User: The target is a DUF4364 family protein from Peptoclostridium.

Target sequence: MFENSSKESAIQKLLILYIFKSIDFGLTNSQLTQIIMETELMNYFLFKQYIAELTENALVTEDSNSNNQRYNITTKGMQTLNYFISRIPYATREKIDFYLLQSKDRLVKDTQIKSNFKKISEHEYAVELSVIENNASLIDLSISLPSNKQARLICENWKKNANSLYGDILQLLIK

Starting minibinder: DDDDDVDEKIEELLEKLRKKFGLSDDEFEKVKSIAKTFAEMMNMDDDSSEEDFQYFYDMFAEVIKKMQEEEEEQ

Here is the predicted structure of the unmutated complex.
Amino acid sequence: MFENSSKESAIQKLLILYIFKSIDFGLTNSQLTQIIMETELMNYFLFKQYIAELTENALVTEDSNSNNQRYNITTKGMQTLNYFISRIPYATREKIDFYLLQSKDRLVKDTQIKSNFKKISEHEYAVELSVIENNASLIDLSISLPSNKQARLICENWKKNANSLYGDILQLLIK
Amino acid sequence: DDDDDVDEKIEELLEKLRKKFGLSDDEFEKVKSIAKTFAEMMNMDDDSSEEDFQYFYDMFAEVIKKMQEEEEEQ
């Protein structure tokens, strides 16, 4: 399940690059995860591994200066894709193109990442975490924690990592 | 450490391709750059199989054909 041959690994990484070629803007982790899951190109574990490897190898960049971390294909990534694009079956390229054509307007809308906490009692802090896209909640979490330090740390981690954490949570719930 | 060994194997395959397709110095340097990237995409290392190296060779034969076709479209 979580094991791929070297050939399959290369092809699945090319599929991720192809998404960027087919769409003309950077994507958040949440948007890219949604595309991968709805098109069923690979499982979430492999996607998480491959996007990290693509970033490490400078085929994709990650812009961490905004509220939402966005990935984009690099010149090196686009050149690599263009040399190997024929290794992606035509039917698979059509599937991606069709999905993105139908979904582009939904995907371009802003994503909001929210975290907040408040003290309920001396040993209870209520933490609220959410990811909102297109004015709809993708996920809302309410968590009770015993300390201010834990509440603050989780809120800070959510703001930095919400898109990745959203994918992790979905994987755990889907199995 | 182990990366150095796989790099040598890849360079041997690229030299075979250089001779087969008669690559110029400029073409060969471009192929080497693309090959390093693709080897990383395949997660190639010392434990990579003969089948992986054959797939790598076959892929780069195709890349070189594309490069030479583009140069003929003056």

Advisor: All structures and outcomes discussed here are computed predictions, not experimental measurements.

User: What happens when the first trial makes the binder edits I34V, D52L and F60Y?

Advisor: The result is a poorer predicted binder than the starting design, which stays the baseline. V34 in helix 2 still lies against the target's Y83 and F84 and adds Q79, while Y60 in helix 3 adds Y83. However, L52 cannot keep aspartate's hydrogen bond to target S6, and binder K30 loses its bond to Y83. Those losses may matter, but no single edit can be blamed.

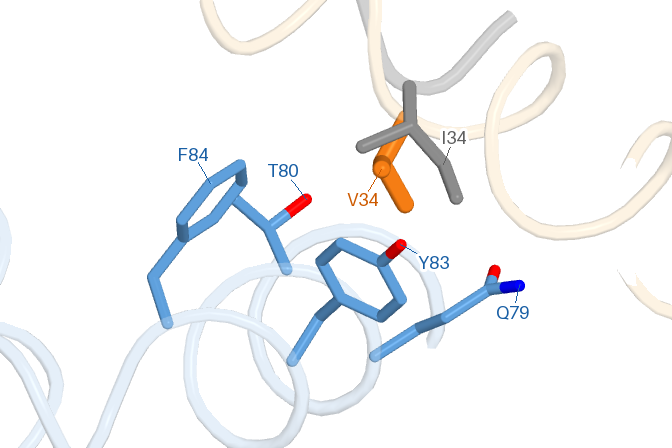
I34V beside target Q79, T80, Y83 and F84, with the old side chain gray, the new one orange and the target's residues blue. Each close-up shows one of several predicted models, with close polar atoms joined by dashes; the text goes by what most predictions agree on, which may be fewer bonds.

User: How about E40D, N43A and E62W?

Advisor: This design is predicted to bind worse. W62 rests on target S86 but gives up glutamate's hydrogen bond to it and the salt bridge with R87. The shorter D40 only grazes target N57, and the loop residue at 43 makes little contact either way. Any of these edits could contribute.

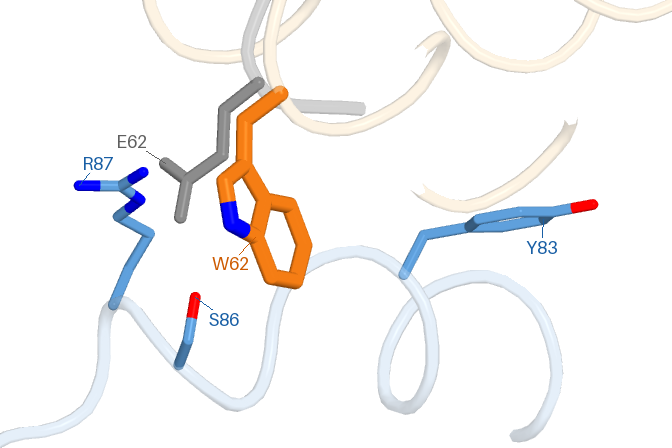
E62W with target Y83, S86 and R87.

User: What do E62D, K66Q and E69A do?

Advisor: Predicted binding is about the same, so the baseline stands. All three are in helix 3. D62 keeps the negative charge and the salt bridge to target R87, though not the bond to S86. Position 66 only brushes the target, and 69 has no lasting contact.

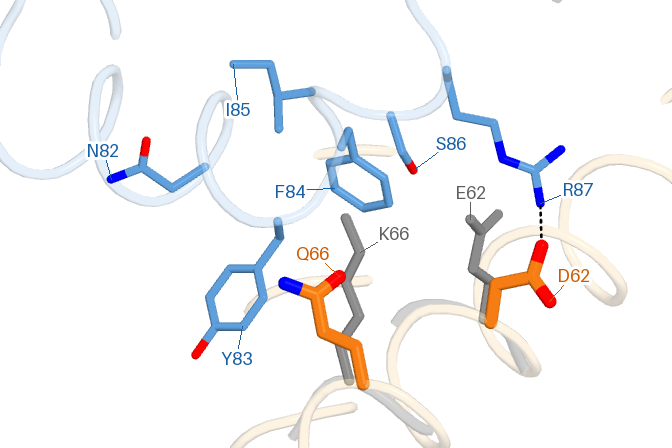
K66Q and E62D near target Y83, S86 and R87.

User: And A35G?

Advisor: It makes no real difference to predicted binding and is not kept. Neither alanine nor glycine at this helix 2 position touches the target consistently.

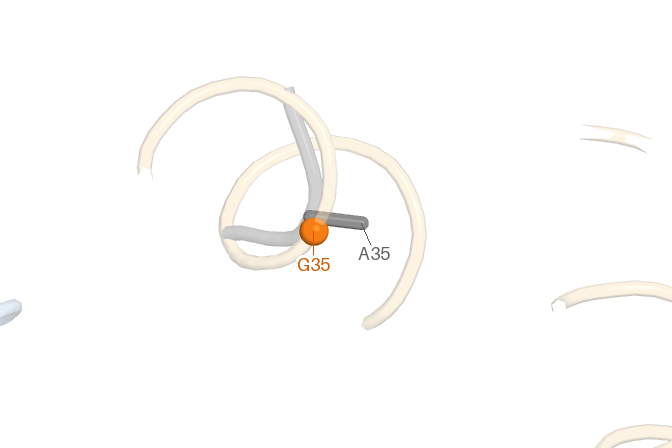
A35G, with no target residue near enough to draw.

User: What about E40N, Y55F and F60W together?

Advisor: They give a far poorer predicted binder. N40 largely leaves target N57, F55 still sits against K7, and W60 spreads from F84 onto Y83. Binder I34 trades F84 for T80, and K30 loses its bond to Y83. The bulky tryptophan may crowd its neighbors, although this trial does not isolate it.

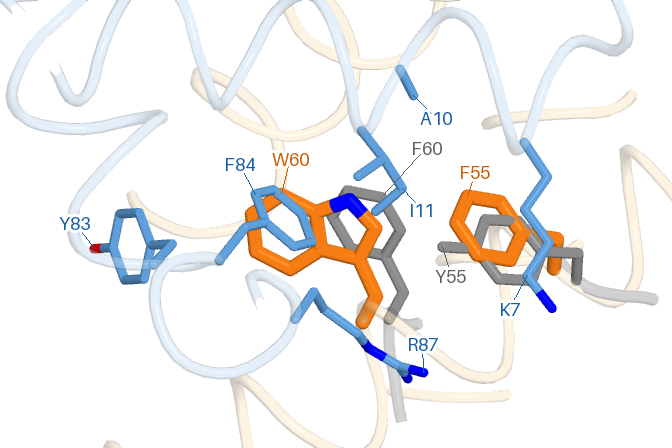
Y55F and F60W among target K7, Y83, F84 and R87.

User: Does S48T change anything?

Advisor: The design is predicted to bind about as well as the baseline, which stays. This loop position goes from no stable contact to just skimming target S6, so it appears peripheral.

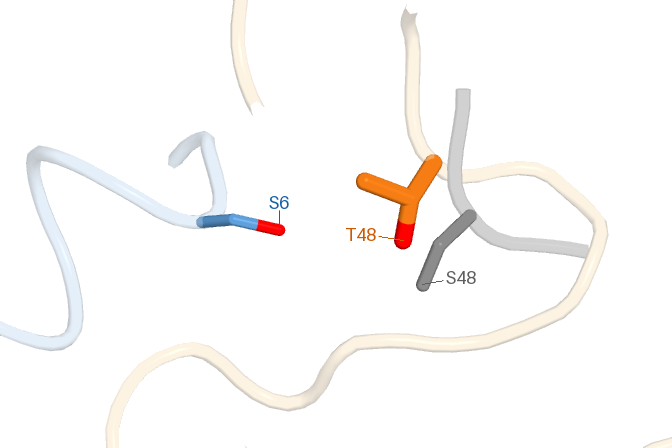
S48T near target S6.

User: How does M59A fare?

Advisor: It is a better predicted binder and becomes the baseline. Alanine in helix 3 still contacts target F84 and R87, as methionine does, and binder Y55 gains a hydrogen bond to R87. The smaller side chain plausibly leaves room for that arginine to meet the tyrosine's hydroxyl.

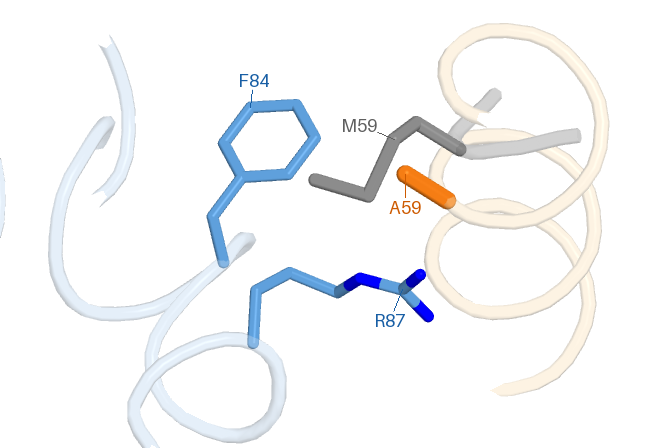
M59A beside target F84 and R87.

User: What follows from T37I, K66Q and M67V?

Advisor: The design is predicted to bind better, and all three edits carry forward. I37 offers a more hydrophobic surface to the same target residues, L59, K76 and T80. Position 66 moves its hydrogen bond from the backbone of target N82 to that of Y83, and also leans on Y83. V67 keeps its contact with that tyrosine, and binder E70 now lies against it and hydrogen-bonds to it. Fuller enclosure of Y83 may explain the gain, but the credit belongs to the set.

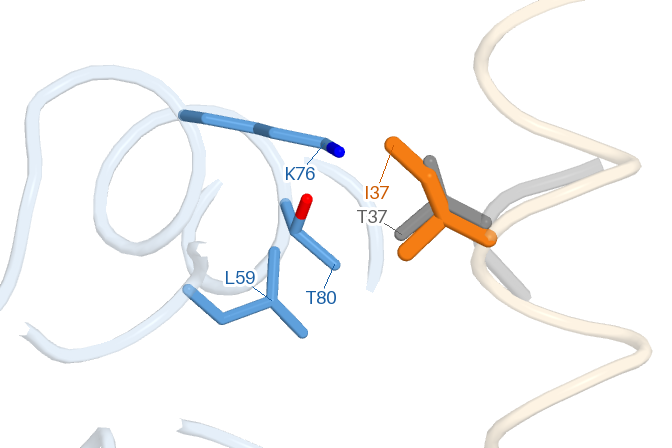
T37I against target L59, K76 and T80.

User: What about I34N, N43L and E62Y?

Advisor: This is a far poorer predicted binder. It has no reliable modelled placement, so only the old contacts offer clues. In the baseline, I34 nestles against target Y83 and F84, N43 hydrogen-bonds to S9 and K13, and E62 bonds to S86. The edits put a polar amide against aromatic rings, remove the loop's hydrogen-bonding side chain and replace an acid with a bulky ring. Each could be costly.

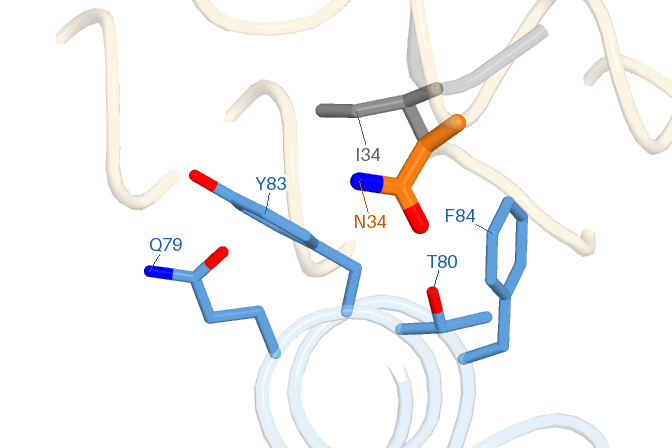
I34N, laid onto the earlier design's pose, near target Q79, T80, Y83 and F84.

User: And I37L?

Advisor: Leucine is predicted to bind worse. It loses target L59 and only grazes K76 and T80. Isoleucine and the original threonine both branch at the beta carbon and both contact that whole patch, so shape seems to count for more than hydrophobicity.

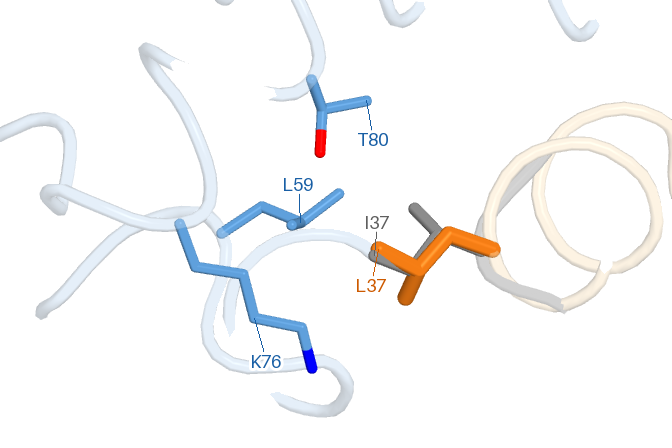
I37L with target L59, K76 and T80.

User: What does M41L do?

Advisor: Predicted binding holds level, and M41 stays. Leucine at this helix 2 position fits against the same target A10, K13 and L14. The backbone hydrogen bonds to S9 and K13 persist, and an added one to A10's backbone brings no evident benefit.

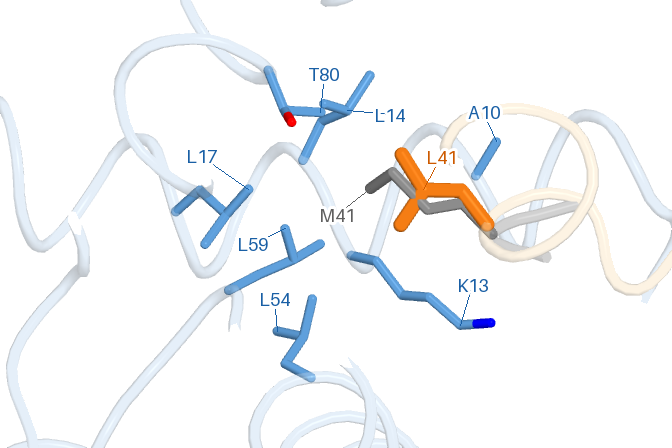
M41L among target A10, K13, L14 and L59.

User: How about F60M?

Advisor: This design is predicted to bind better and is the new baseline. Both side chains lie against target F84, so the contacts alone do not explain it. Flexible methionine may fit more easily than a rigid ring, which would agree with the poorer designs carrying Y60 or W60, though those have other edits too.

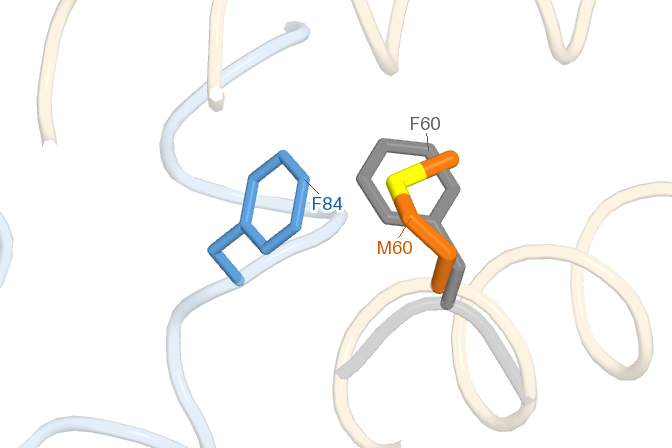
F60M beside target F84.

User: What comes of Y55F, Q66W and E70K?

Advisor: They yield a poorer predicted binder. F55 picks up target I11 but lacks the hydroxyl that bonds to R87. W66 stays on Y83 without the bond to its backbone, and K70 drifts off the target. Binder K30 also loses its bond to Y83, N43 to K13, and D52 to S6. Some new contacts form, but they apparently do not make up for the lost hydrogen bonds.

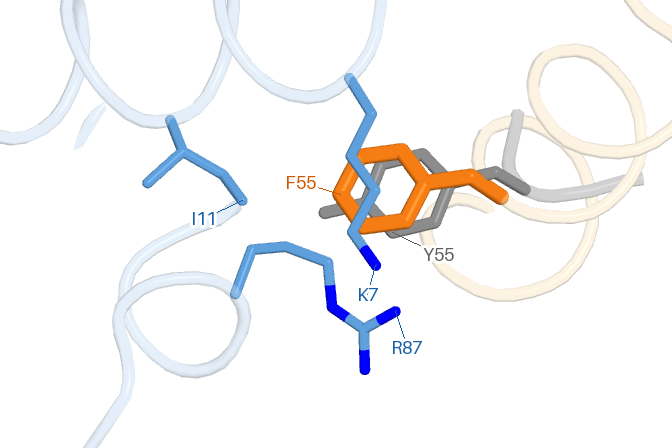
Y55F with target K7, I11 and R87.

User: What does M41L do now that M60 is present?

Advisor: Predicted binding is again essentially unchanged, and methionine remains. Leucine keeps the contacts with target A10, K13 and L14 and the backbone bonds to S9 and K13, so either aliphatic side chain seems to serve.

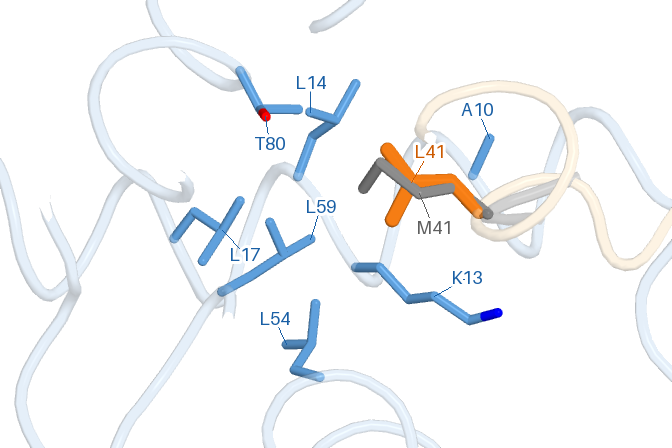
M41L near target A10, K13, L14 and L17.

User: And A59K?

Advisor: The lysine variant is predicted to bind worse. It loses target F84 and brings a positive charge close to R87, while binder Y55 loses hold of that arginine and F38 leaves target A10. Repulsion and bulk probably both contribute, since uncharged methionine also trails alanine here.

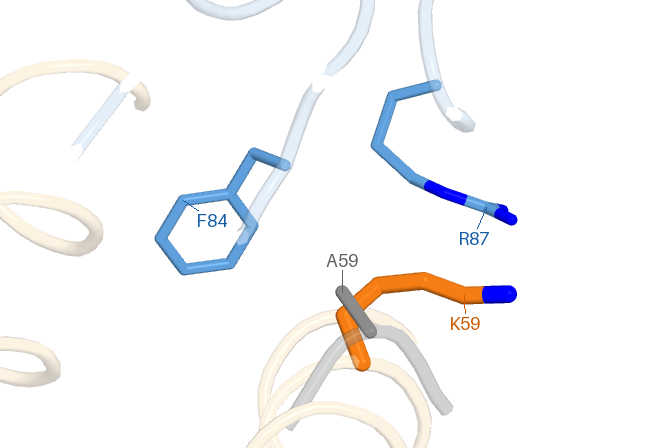
A59K beside target F84 and R87.

User: What about E62S?

Advisor: It is neither a better nor a poorer predicted binder, so E62 stays. Serine gives up both the hydrogen bond to target S86 and the salt bridge with R87. These therefore look dispensable, and their loss alone is unlikely to explain the poorer designs carrying W62 or Y62.

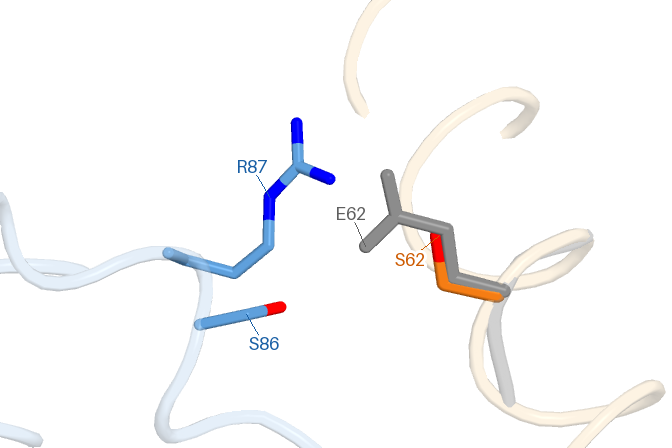
E62S with target S86 and R87.

User: How does I37T turn out?

Advisor: It is predicted to bind about equally well, and the baseline keeps I37. Threonine covers the same target L59, K76 and T80, and binder M41 regains contact with L59. This supports a preference for beta branching and hints that the earlier three-edit gain owes more to Q66 and V67 than to I37.

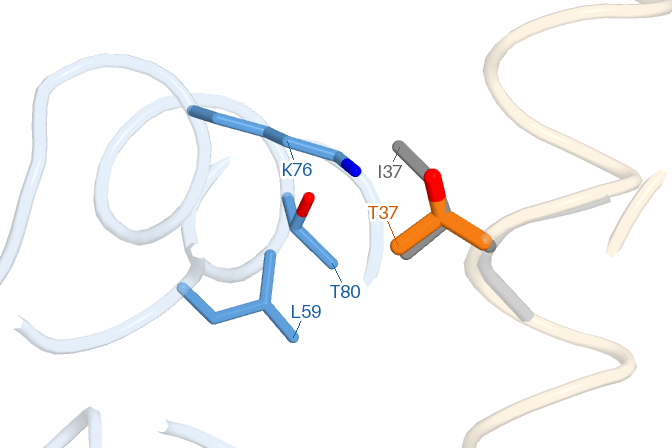
I37T against target L59, K76 and T80.

User: Which design is best overall?

Advisor: The baseline carrying T37I, M59A, F60M, K66Q and M67V. It is a far better predicted binder than the start, with a confidently modelled interface.

Its sequence: DDDDDVDEKIEELLEKLRKKFGLSDDEFEKVKSIAKIFAEMMNMDDDSSEEDFQYFYDAMAEVIKQVQEEEEEQ

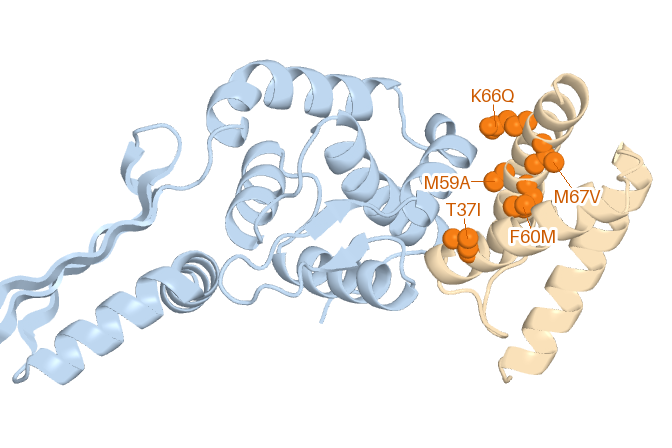
The whole final complex, with the target pale blue, the binder pale orange and side chains that differ from the start as orange spheres.

User: What does this target want from a binder?

Advisor: The predictions favor hydrophobic cover for target Y83 and F84, supplied by binder I34, F38, M60, V63 and V67, with K30, Q66 and E70 hydrogen-bonding to Y83. Near target R87, they favor a small residue at binder position 59, alongside a hydrogen-bonding Y55. Position 37 suits isoleucine or threonine. Methionine or leucine at 41 fits against target A10, K13 and L14, while binder N43 and D52 provide polar partners for target S9, K13 and S6. Binder positions 35, 48 and 69 appear tolerant, and 62 accepts smaller polar residues.

The predictions disfavor leucine at 37, lysine or methionine at 59, and phenylalanine at 60. Larger rings at 60 or 62, a polar residue at 34 and loss of the Y55 hydroxyl also look risky, though they appear only in combination with other edits.